A phenylalanine on a loop of the target, an 8-oxo-dGTP diphosphatase from Planctomycetota, was the landmark of this site: four side chains of the starting 69-residue minibinder gathered around it. All structures and binding outcomes here were predictions, with no affinity measurement behind them.

Target sequence: MPATIAAVAIARTGPSGRPEWLVAQRLPAATFGGFWEWPGGKVEPGESGAQAAARELFEEVGVRVAALDLRPVGTPLHAGPIVLELFWTMAPRDAAPRAIGCAQVRWVQASELVGLTFPPANAPLTERIVALDRLITS

Starting binder: MPRFVGLLVNGYVYVYDTETKKIVEVFPLEDVEDEETVETEEGEVVDVNPDTGLSDEEIFEALVLAHYE

In silico complex, binder last:
């Protein structure tokens, strides 16, 4: 059973000047296939949560971020013995996400998140990203 | 309590196996006839959102497990 899960939200400044957030669509054959999610996965032995988030981001969409640049978004969520951590950073200026471990990738404004279907494990993460977006936009 | 129950979360019904404590199927709510039952792929009719006694925490744990296995 996993003890810790790490997820990551990266942002860019979109053409309108507003932040856009990277979301990935789960592979059709996976549990919750076709749902949208924040990239992430299990923390491996010897990793911090930030290190796992950076690794999972690269594996799923091919974007490299430094674990040291990742900032927590709120406190860890608890699901019984499972801990879910959320991190964020600005995407590298030249980030070019690709669908490597997922069905597709999208850059979306926070206002578009309500129109996407997320698995319930990600609903509280999405709420946190919406709140963060308001802080960085104000 | 029946072995399988349907948990209604944000417009989806998650079929929970009370023996394994795992989510085994997911349906959009529009697939649920009269919003009270759903039929599984194997043909089993499962009550949606019965009073299971499960806490919100137990439900969330099952949903996290199903997502990240």
């Amino acid at each position: 059973m996993p003890a810790t899960i790490a997820a990551v939200a990266i942002a860019r400044t979109g053409p309108s000047g507003r932040p856009e957030w990277l979301v990935a669509q789960r592979l059709p054959a996976a549990t919750f296939g076709g749902f949208w999610e924040w990239p992430g996965g299990k923390v491996e032995p010897g990793e911090s949560g930030a290190q796992a988030a950076a690794r999972e981001l690269f594996e799923e969409v091919g974007v490299r971020v430094a674990a040291l640049d990742l900032r927590p978004v709120g406190t860890p969520l608890h699901a019984g013995p499972i801990v879910l951590e959320l991190f964020w950073t600005m995407a590298p200026r030249d980030a070019a996400p690709r669908a490597i471990g997922c069905a597709q990738v999208r850059w979306v404004q926070a206002s578009e998140l309500v129109g996407l279907t997320f698995p319930p494990a990600n609903a509280p993460l999405t709420e946190r990203i919406v709140a963060l977006d308001r802080l960085i936009t104000s | 309590m029946p072995r399988f129950v349907g948990l209604l979360v944000n417009g989806y019904v998650y079929v929970y196996d009370t023996e394994t404590k795992k989510i085994v199927e997911v349906f959009p709510l529009e697939d649920v006839e009269d919003e009270e039952t759903v039929e599984t792929e194997e043909g089993e009719v499962v009550d949606v959102n019965p009073d299971t006694g499960l806490s919100d925490e137990e439900i969330f744990e099952a949903l996290v497990l199903a997502h990240y296995e």

That landmark was target Phe32. The binder met it with both its strands and its helix, and the helix also reached the target's polar Arg26, Glu37 and Asn122 and its nonpolar Pro120 and Ala121. Every mutation was made in the binder, and each mutant was compared with the reference, the best design up to that point.

## Mutant 1: positions 26, 60, 66 and 68

The mutant combining Val26→Arg, Phe60→Met, Ala66→Phe and Tyr68→Trp was predicted to bind far more weakly than the starting design. Binder Val26 and Ala66 had rested on target Phe32, Phe60 had covered target Ala79, Ala121 and Pro124, and Tyr68 had hydrogen-bonded to target Asn122. The mutant could not be placed reliably on the target, and no single mutation could be blamed.

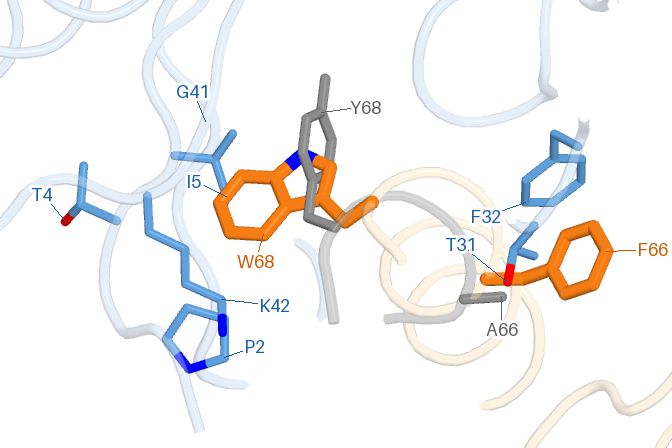
Tyr68→Trp and Ala66→Phe laid onto the reference pose near target Ile5, Phe32 and Gly41, with old side chains gray, new ones orange and target residues blue. Throughout, dashed lines are the polar contacts of just the one model drawn; only those that persist from model to model count as bonds in the text.

## Mutant 2: positions 14, 26, 60 and 64

Together, Tyr14→Ile, Val26→Phe, Phe60→Glu and Val64→Asn severely hurt predicted binding. In the reference, the helix residues Phe60 and Val64 shared a nonpolar patch around target Ala79 and Ala121, while the strand residues Tyr14 and Val26 touched target Phe32. Burying polar groups on that patch was plausibly costly, but no dependable complex emerged to confirm it.

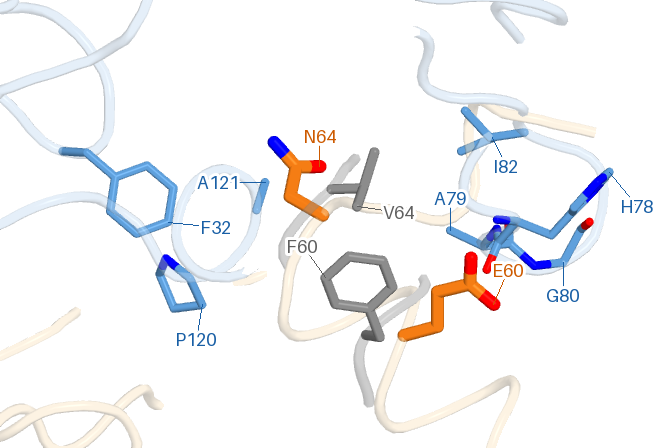
Val64→Asn and Phe60→Glu laid onto the reference pose near target Ala79, Ile82 and Ala121.

## Mutant 3: position 66

In the Ala66→Val mutant, modelled recognition of the target was about equal to that of the reference. Valine lay against target Phe32 just as alanine had, so its two extra carbons found no new partner. Alanine stayed.

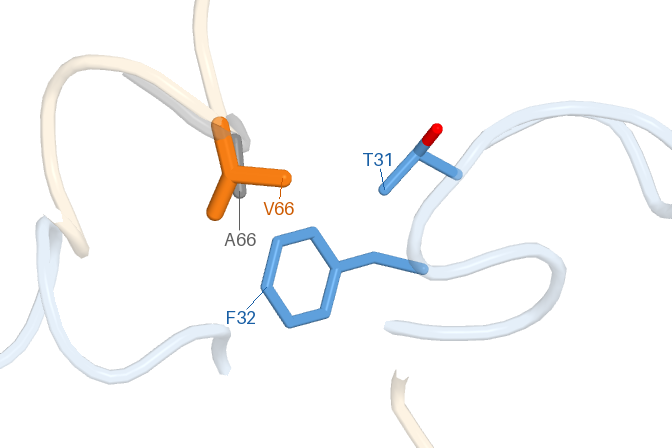
Ala66→Val beside target Thr31 and Phe32.

## Mutant 4: position 66 again

The Ala66→Leu mutant was expected to bind about as tightly as the reference. Leucine left target Phe32 and only grazed Thr31, while binder Ile23 picked up a contact with Phe32 and several others shifted. Gains and losses apparently balanced, and the mutation was not kept.

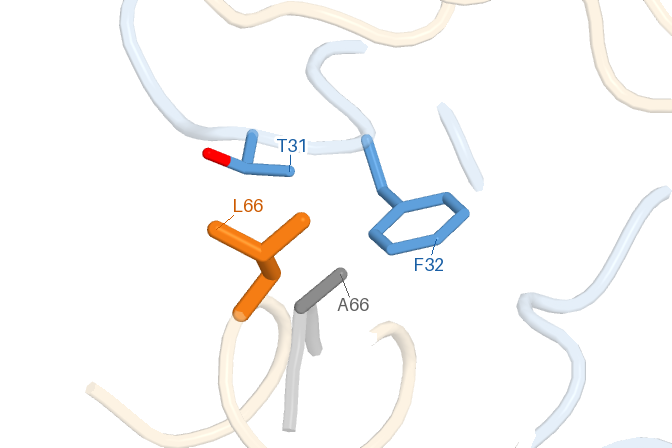
Ala66→Leu beside target Thr31 and Phe32.

## Mutant 5: positions 55 and 67

With Ser55→Thr and His67→Gln, the binder showed stronger predicted binding than the reference. Loop position 55 had no lasting target contact before or after. On the helix, His67 had hydrogen-bonded to target Arg26 and Glu37. Glutamine kept the bond from its backbone to Arg26, and its side chain now bonded to target Glu37 and Asn122.

An amide can donate and accept hydrogen bonds at once, which probably suited this polar cluster, although the glutamine was not tested alone. Both mutations were carried forward.

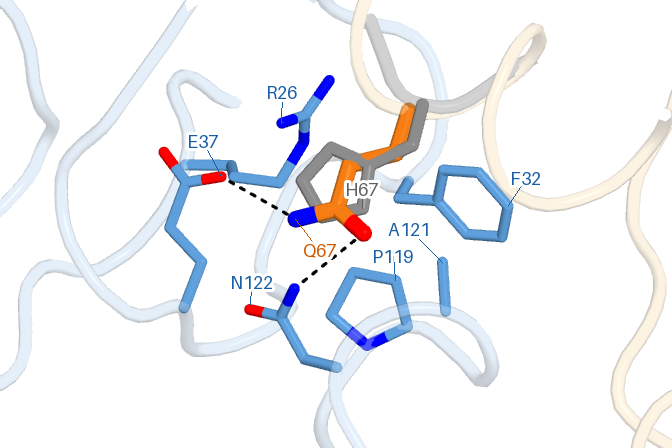
His67→Gln among target Arg26, Phe32, Glu37 and Asn122.

## Mutant 6: positions 67 and 68

The pair Gln67→Glu and Tyr68→Phe hurt computed binding. Glutamate gained hydrogen bonds to the backbone of target Ala121 and Asn122 but lost the one to Glu37. Phenylalanine still touched target Ile5 and Leu84 but, lacking a hydroxyl, made no bond to Asn122. Either loss could have outweighed the new bonds.

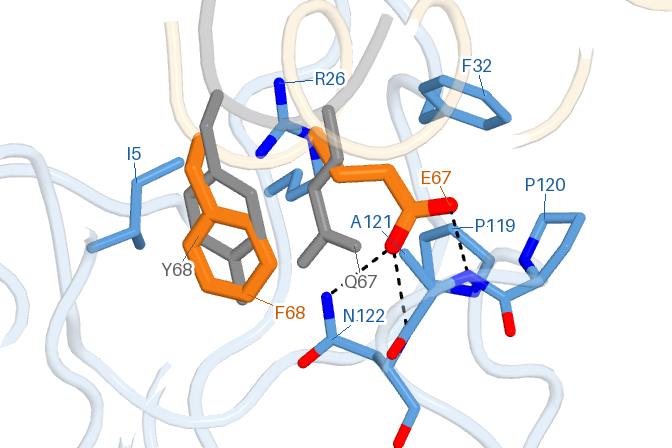
Gln67→Glu and Tyr68→Phe with target Ile5, Arg26, Ala121 and Asn122.

## Mutant 7: position 63

In the Leu63→Phe mutant, predicted recognition improved over the reference. Leucine at this helix position had reached only target Pro120, whereas phenylalanine covered Ala121 as well. Aromatic faces often sit well against proline rings, and the broader coverage was the likely source of the gain. Phe63 joined Thr55 and Gln67 in the reference.

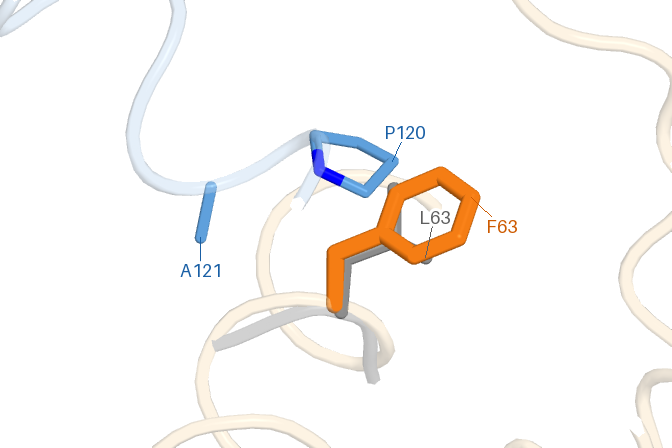
Leu63→Phe against target Pro120 and Ala121.

## Mutant 8: positions 9, 12, 34 and 39

The mutant carrying Val9→Met, Tyr12→His, Asp34→Asn and Glu39→Arg was computed to bind about as tightly as the reference. On the binder's strands, Met9 only brushed target Pro120, and His12 kept target Phe35 but lost Thr117. Positions 34 and 39 stayed off the interface. A new contact between binder Phe63 and target Phe32 may have offset the small losses. None of the four was kept.

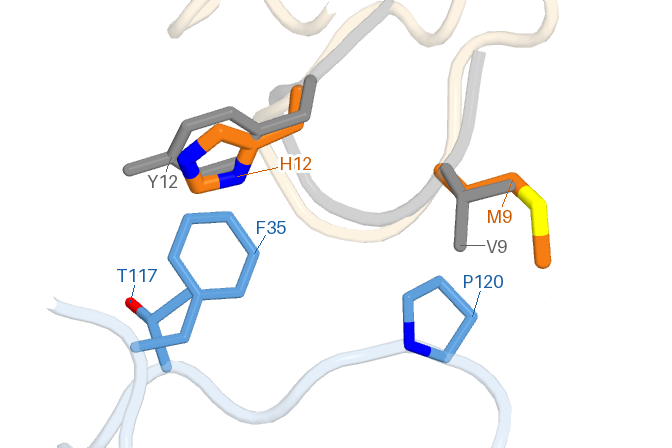
Tyr12→His and Val9→Met near target Phe35, Thr117 and Pro120.

## Mutant 9: positions 61 and 63

The Glu61→Asp and Phe63→Met mutant was expected to show weaker binding than the reference. Aspartate touched target Ala79 as glutamate had, but methionine held only target Pro120 and gave up Ala121. That made the loss of the ring the likelier cause, though the two mutations were not separated.

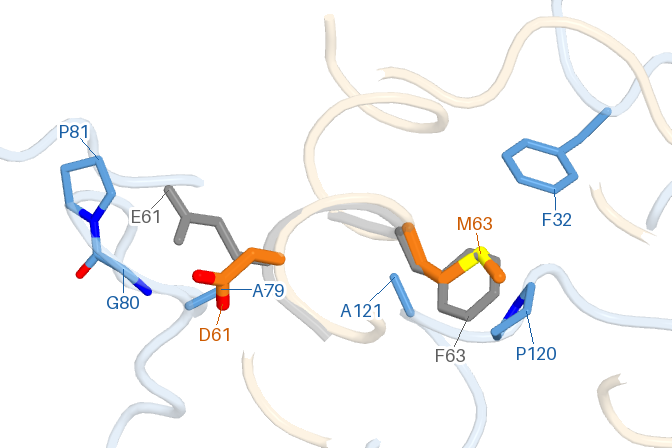
Phe63→Met and Glu61→Asp near target Ala79, Pro120 and Ala121.

## Mutant 10: positions 61 and 67

Combining Glu61→Val with Gln67→Glu hurt modelled binding. Valine added a contact with target Ile82, while binder Phe60 slipped off target Leu77 and His78. Glutamate at 67 put a negative charge close to target Glu37, where glutamine had made a hydrogen bond. Both Glu67 mutants thus lost that bond and fared worse, suggesting that the position needed a donor.

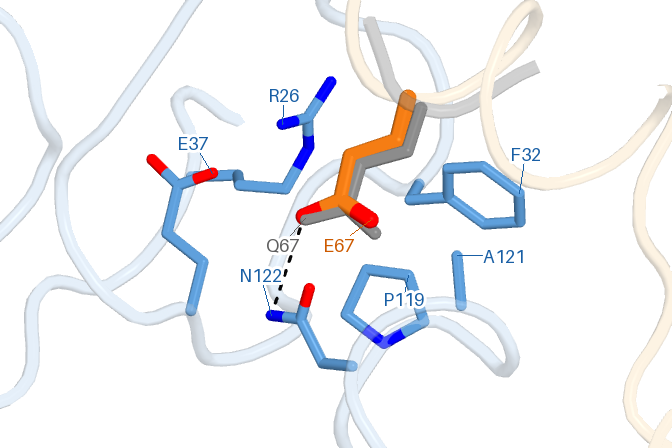
Gln67→Glu among target Arg26, Glu37 and Asn122.

## Mutant 11: positions 67 and 68 again

With Gln67→Ala and Tyr68→Leu, predicted recognition was far poorer than in the reference. Alanine retained only the backbone bond to target Arg26, which requires no side chain, and leucine touched only target Ile5. The pair's hydrogen bonds to target Glu37 and Asn122 vanished along with much of its packing, which probably explained the size of the drop.

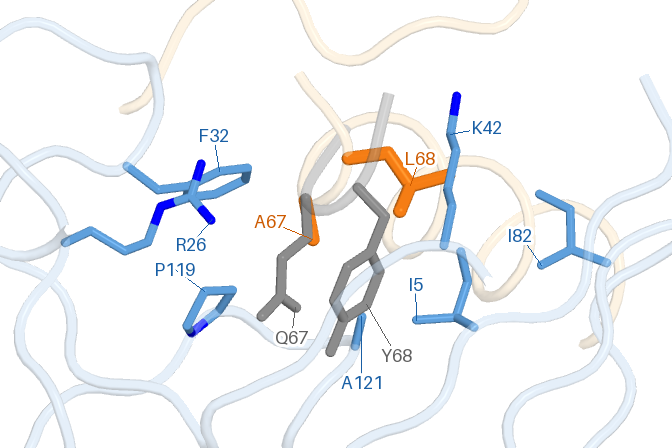
Gln67→Ala and Tyr68→Leu with target Ile5, Arg26, Phe32 and Pro119.

## Mutant 12: positions 14, 26, 61 and 63

The mutant with Tyr14→Trp, Val26→Ala, Glu61→Asn and Phe63→Trp was predicted to bind less tightly than the reference. Binder Trp14 and Asn61 kept their predecessors' partners, but Ala26 fell short of target Phe32, and Trp63 touched target Pro120 without Ala121. The larger rings reached no additional residues, and either lost contact may have contributed.

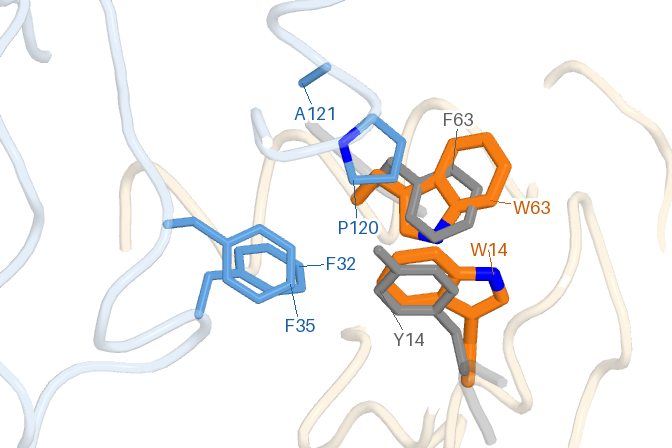
Tyr14→Trp and Phe63→Trp near target Phe32, Phe35, Pro120 and Ala121.

## Mutant 13: position 68

The Tyr68→Ala mutant showed far weaker computed binding than the reference. Near the end of the helix, tyrosine had lain against target Ile5 and Leu84 and hydrogen-bonded to Asn122. With alanine, no trustworthy binding arrangement was found. This single mutation marked Tyr68 as a likely anchor, supplying both a nonpolar ring and a polar tip.

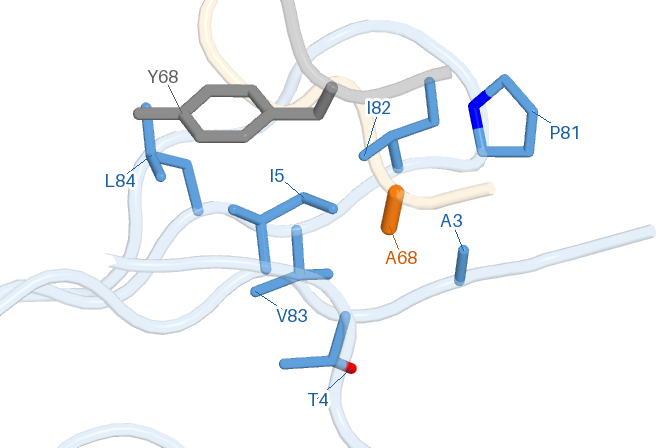
Tyr68→Ala laid onto the reference pose near target Ile5, Ile82 and Leu84.

## Mutant 14: position 45

The Val45→Ile mutation was neutral for predicted binding. Neither side chain at this strand position made a persistent contact with the target, and the reference stayed as it was.

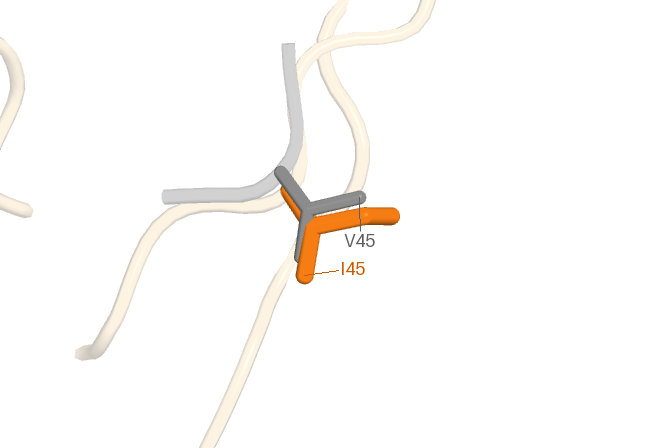
Val45→Ile, with no target residue near enough to be drawn.

## Mutant 15: position 63 again

In the Phe63→Val mutant, modelled recognition was far poorer than in the reference. Valine kept target Pro120 but lost Ala121, and binder Phe60 came away from target Leu77 and His78. Valine is short, and its branching close to the backbone is unfavorable in helices, so it may have both reduced coverage and unsettled its neighbors.

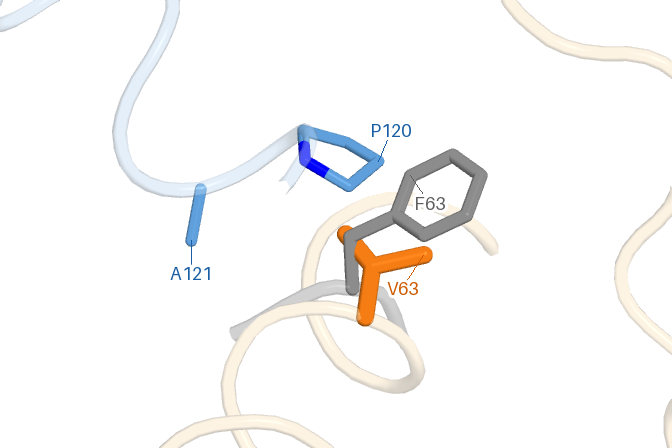
Phe63→Val against target Pro120 and Ala121.

## Mutant 16: positions 4, 27, 39 and 45

The mutant bearing Phe4→Tyr, Phe27→Ile, Glu39→Arg and Val45→Ile was predicted to bind more tightly than the reference. None of these strand positions steadily touched the target before or after, so the contacts did not explain the gain. Val45→Ile had been neutral alone and Glu39→Arg had been part of a neutral set, but that did not establish which mutation mattered here. All four were carried forward.

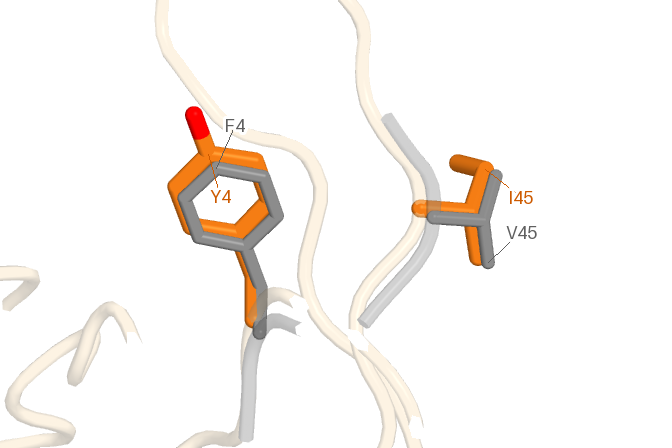
Phe4→Tyr and Val45→Ile, with no target residue near enough to be drawn.

## Mutant 17: positions 65 and 67

The Leu65→Pro and Gln67→Ile mutant was expected to bind far more weakly than the reference. Binder Leu65 had touched target Ile82, and Gln67 had bridged target Glu37 and Asn122. The mutant's placement was too uncertain to assign contacts. Proline tends to break helices and an isoleucine side chain cannot hydrogen-bond, so either could have been responsible.

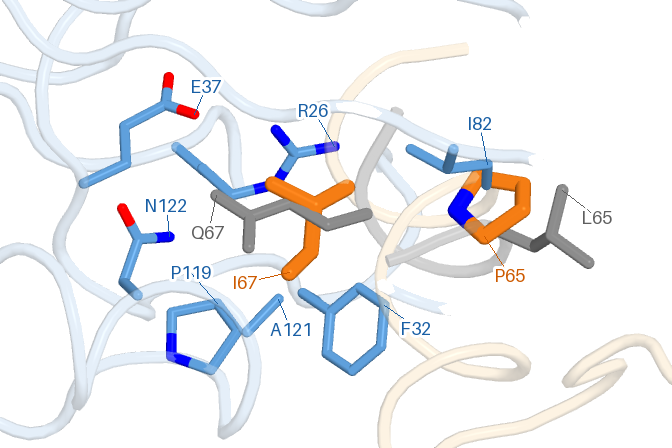
Gln67→Ile and Leu65→Pro laid onto the reference pose near target Arg26, Glu37, Ile82 and Asn122.

## Mutant 18: position 66 revisited

The Ala66→Arg mutation severely hurt computed binding. Alanine had sat against target Phe32, and with arginine no reliable complex was obtained. Since valine and leucine had been tolerated in an earlier reference, the trouble was probably arginine's charge or its greater length.

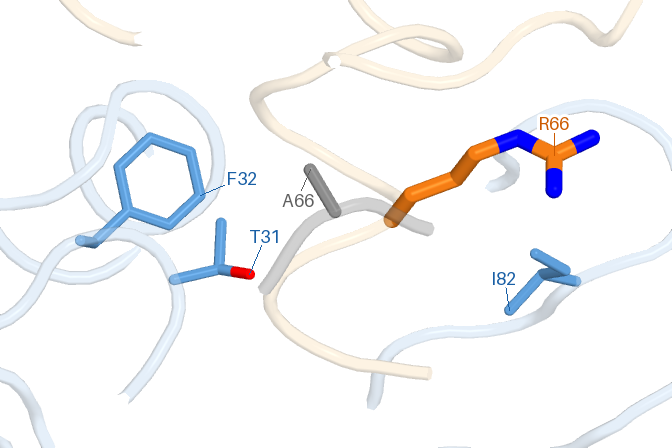
Ala66→Arg laid onto the reference pose near target Thr31, Phe32 and Ile82.

## Mutant 19: positions 9 and 14

With Val9→Ile and Tyr14→Met, predicted recognition was far poorer than in the reference. Isoleucine made firmer contact with target Pro120 than valine had. Methionine kept target Phe32 and Pro120 but lost Phe35, and binder Phe60 lost target His78. Removing a ring that spanned two target phenylalanines was a plausible cause, though neither mutation was tried alone.

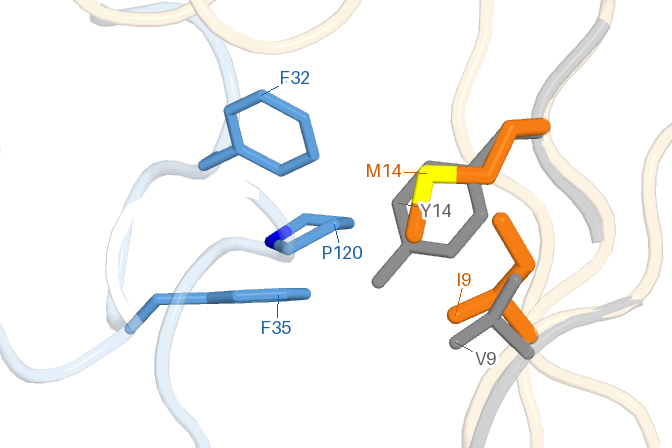
Tyr14→Met and Val9→Ile near target Phe32, Phe35 and Pro120.

## What the predictions favored

The best design was mutant 16, predicted to bind far better than the start. It carried Phe4→Tyr, Phe27→Ile, Glu39→Arg, Val45→Ile, Ser55→Thr, Leu63→Phe and His67→Gln, and its interface was modelled with confidence.

Final binder: MPRYVGLLVNGYVYVYDTETKKIVEVIPLEDVEDEETVRTEEGEIVDVNPDTGLTDEEIFEAFVLAQYE

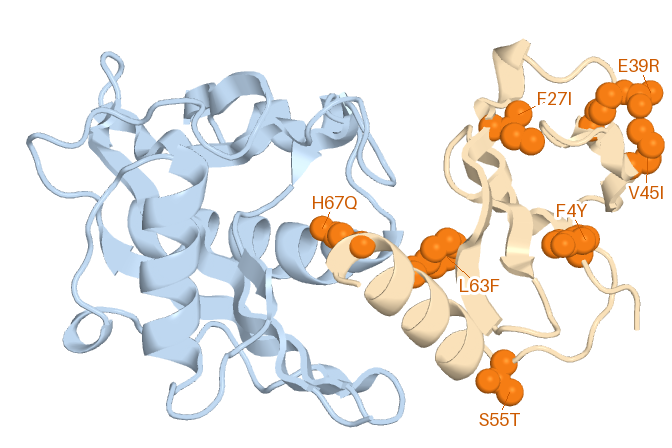
The whole final complex, with the target pale blue, the binder pale orange and the side chains that differ from the start as orange spheres.

The predictions pointed most clearly to three positions on the binder's helix. They favored phenylalanine at 63 to cover target Pro120 and Ala121, a neutral amide at 67 to bond with target Glu37 and Asn122, and tyrosine at 68 to lie on target Ile5 and Leu84 while bonding to Asn122. Around these, the best design kept nonpolar Phe60 and Val64 near target Ala79, and Tyr14 and Val26 on target Phe32, although those positions were only ever changed alongside others. Binder position 66 accepted alanine, valine or leucine.

The predictions argued against arginine at 66, valine at 63 and alanine at 68, each very costly alone. Combined mutants also counted against a negative charge facing target Glu37 and against polar side chains at 60 and 64. Overall, they favored well-fitted rings on the target's nonpolar patches, with uncharged hydrogen-bonding groups directed into its polar cluster.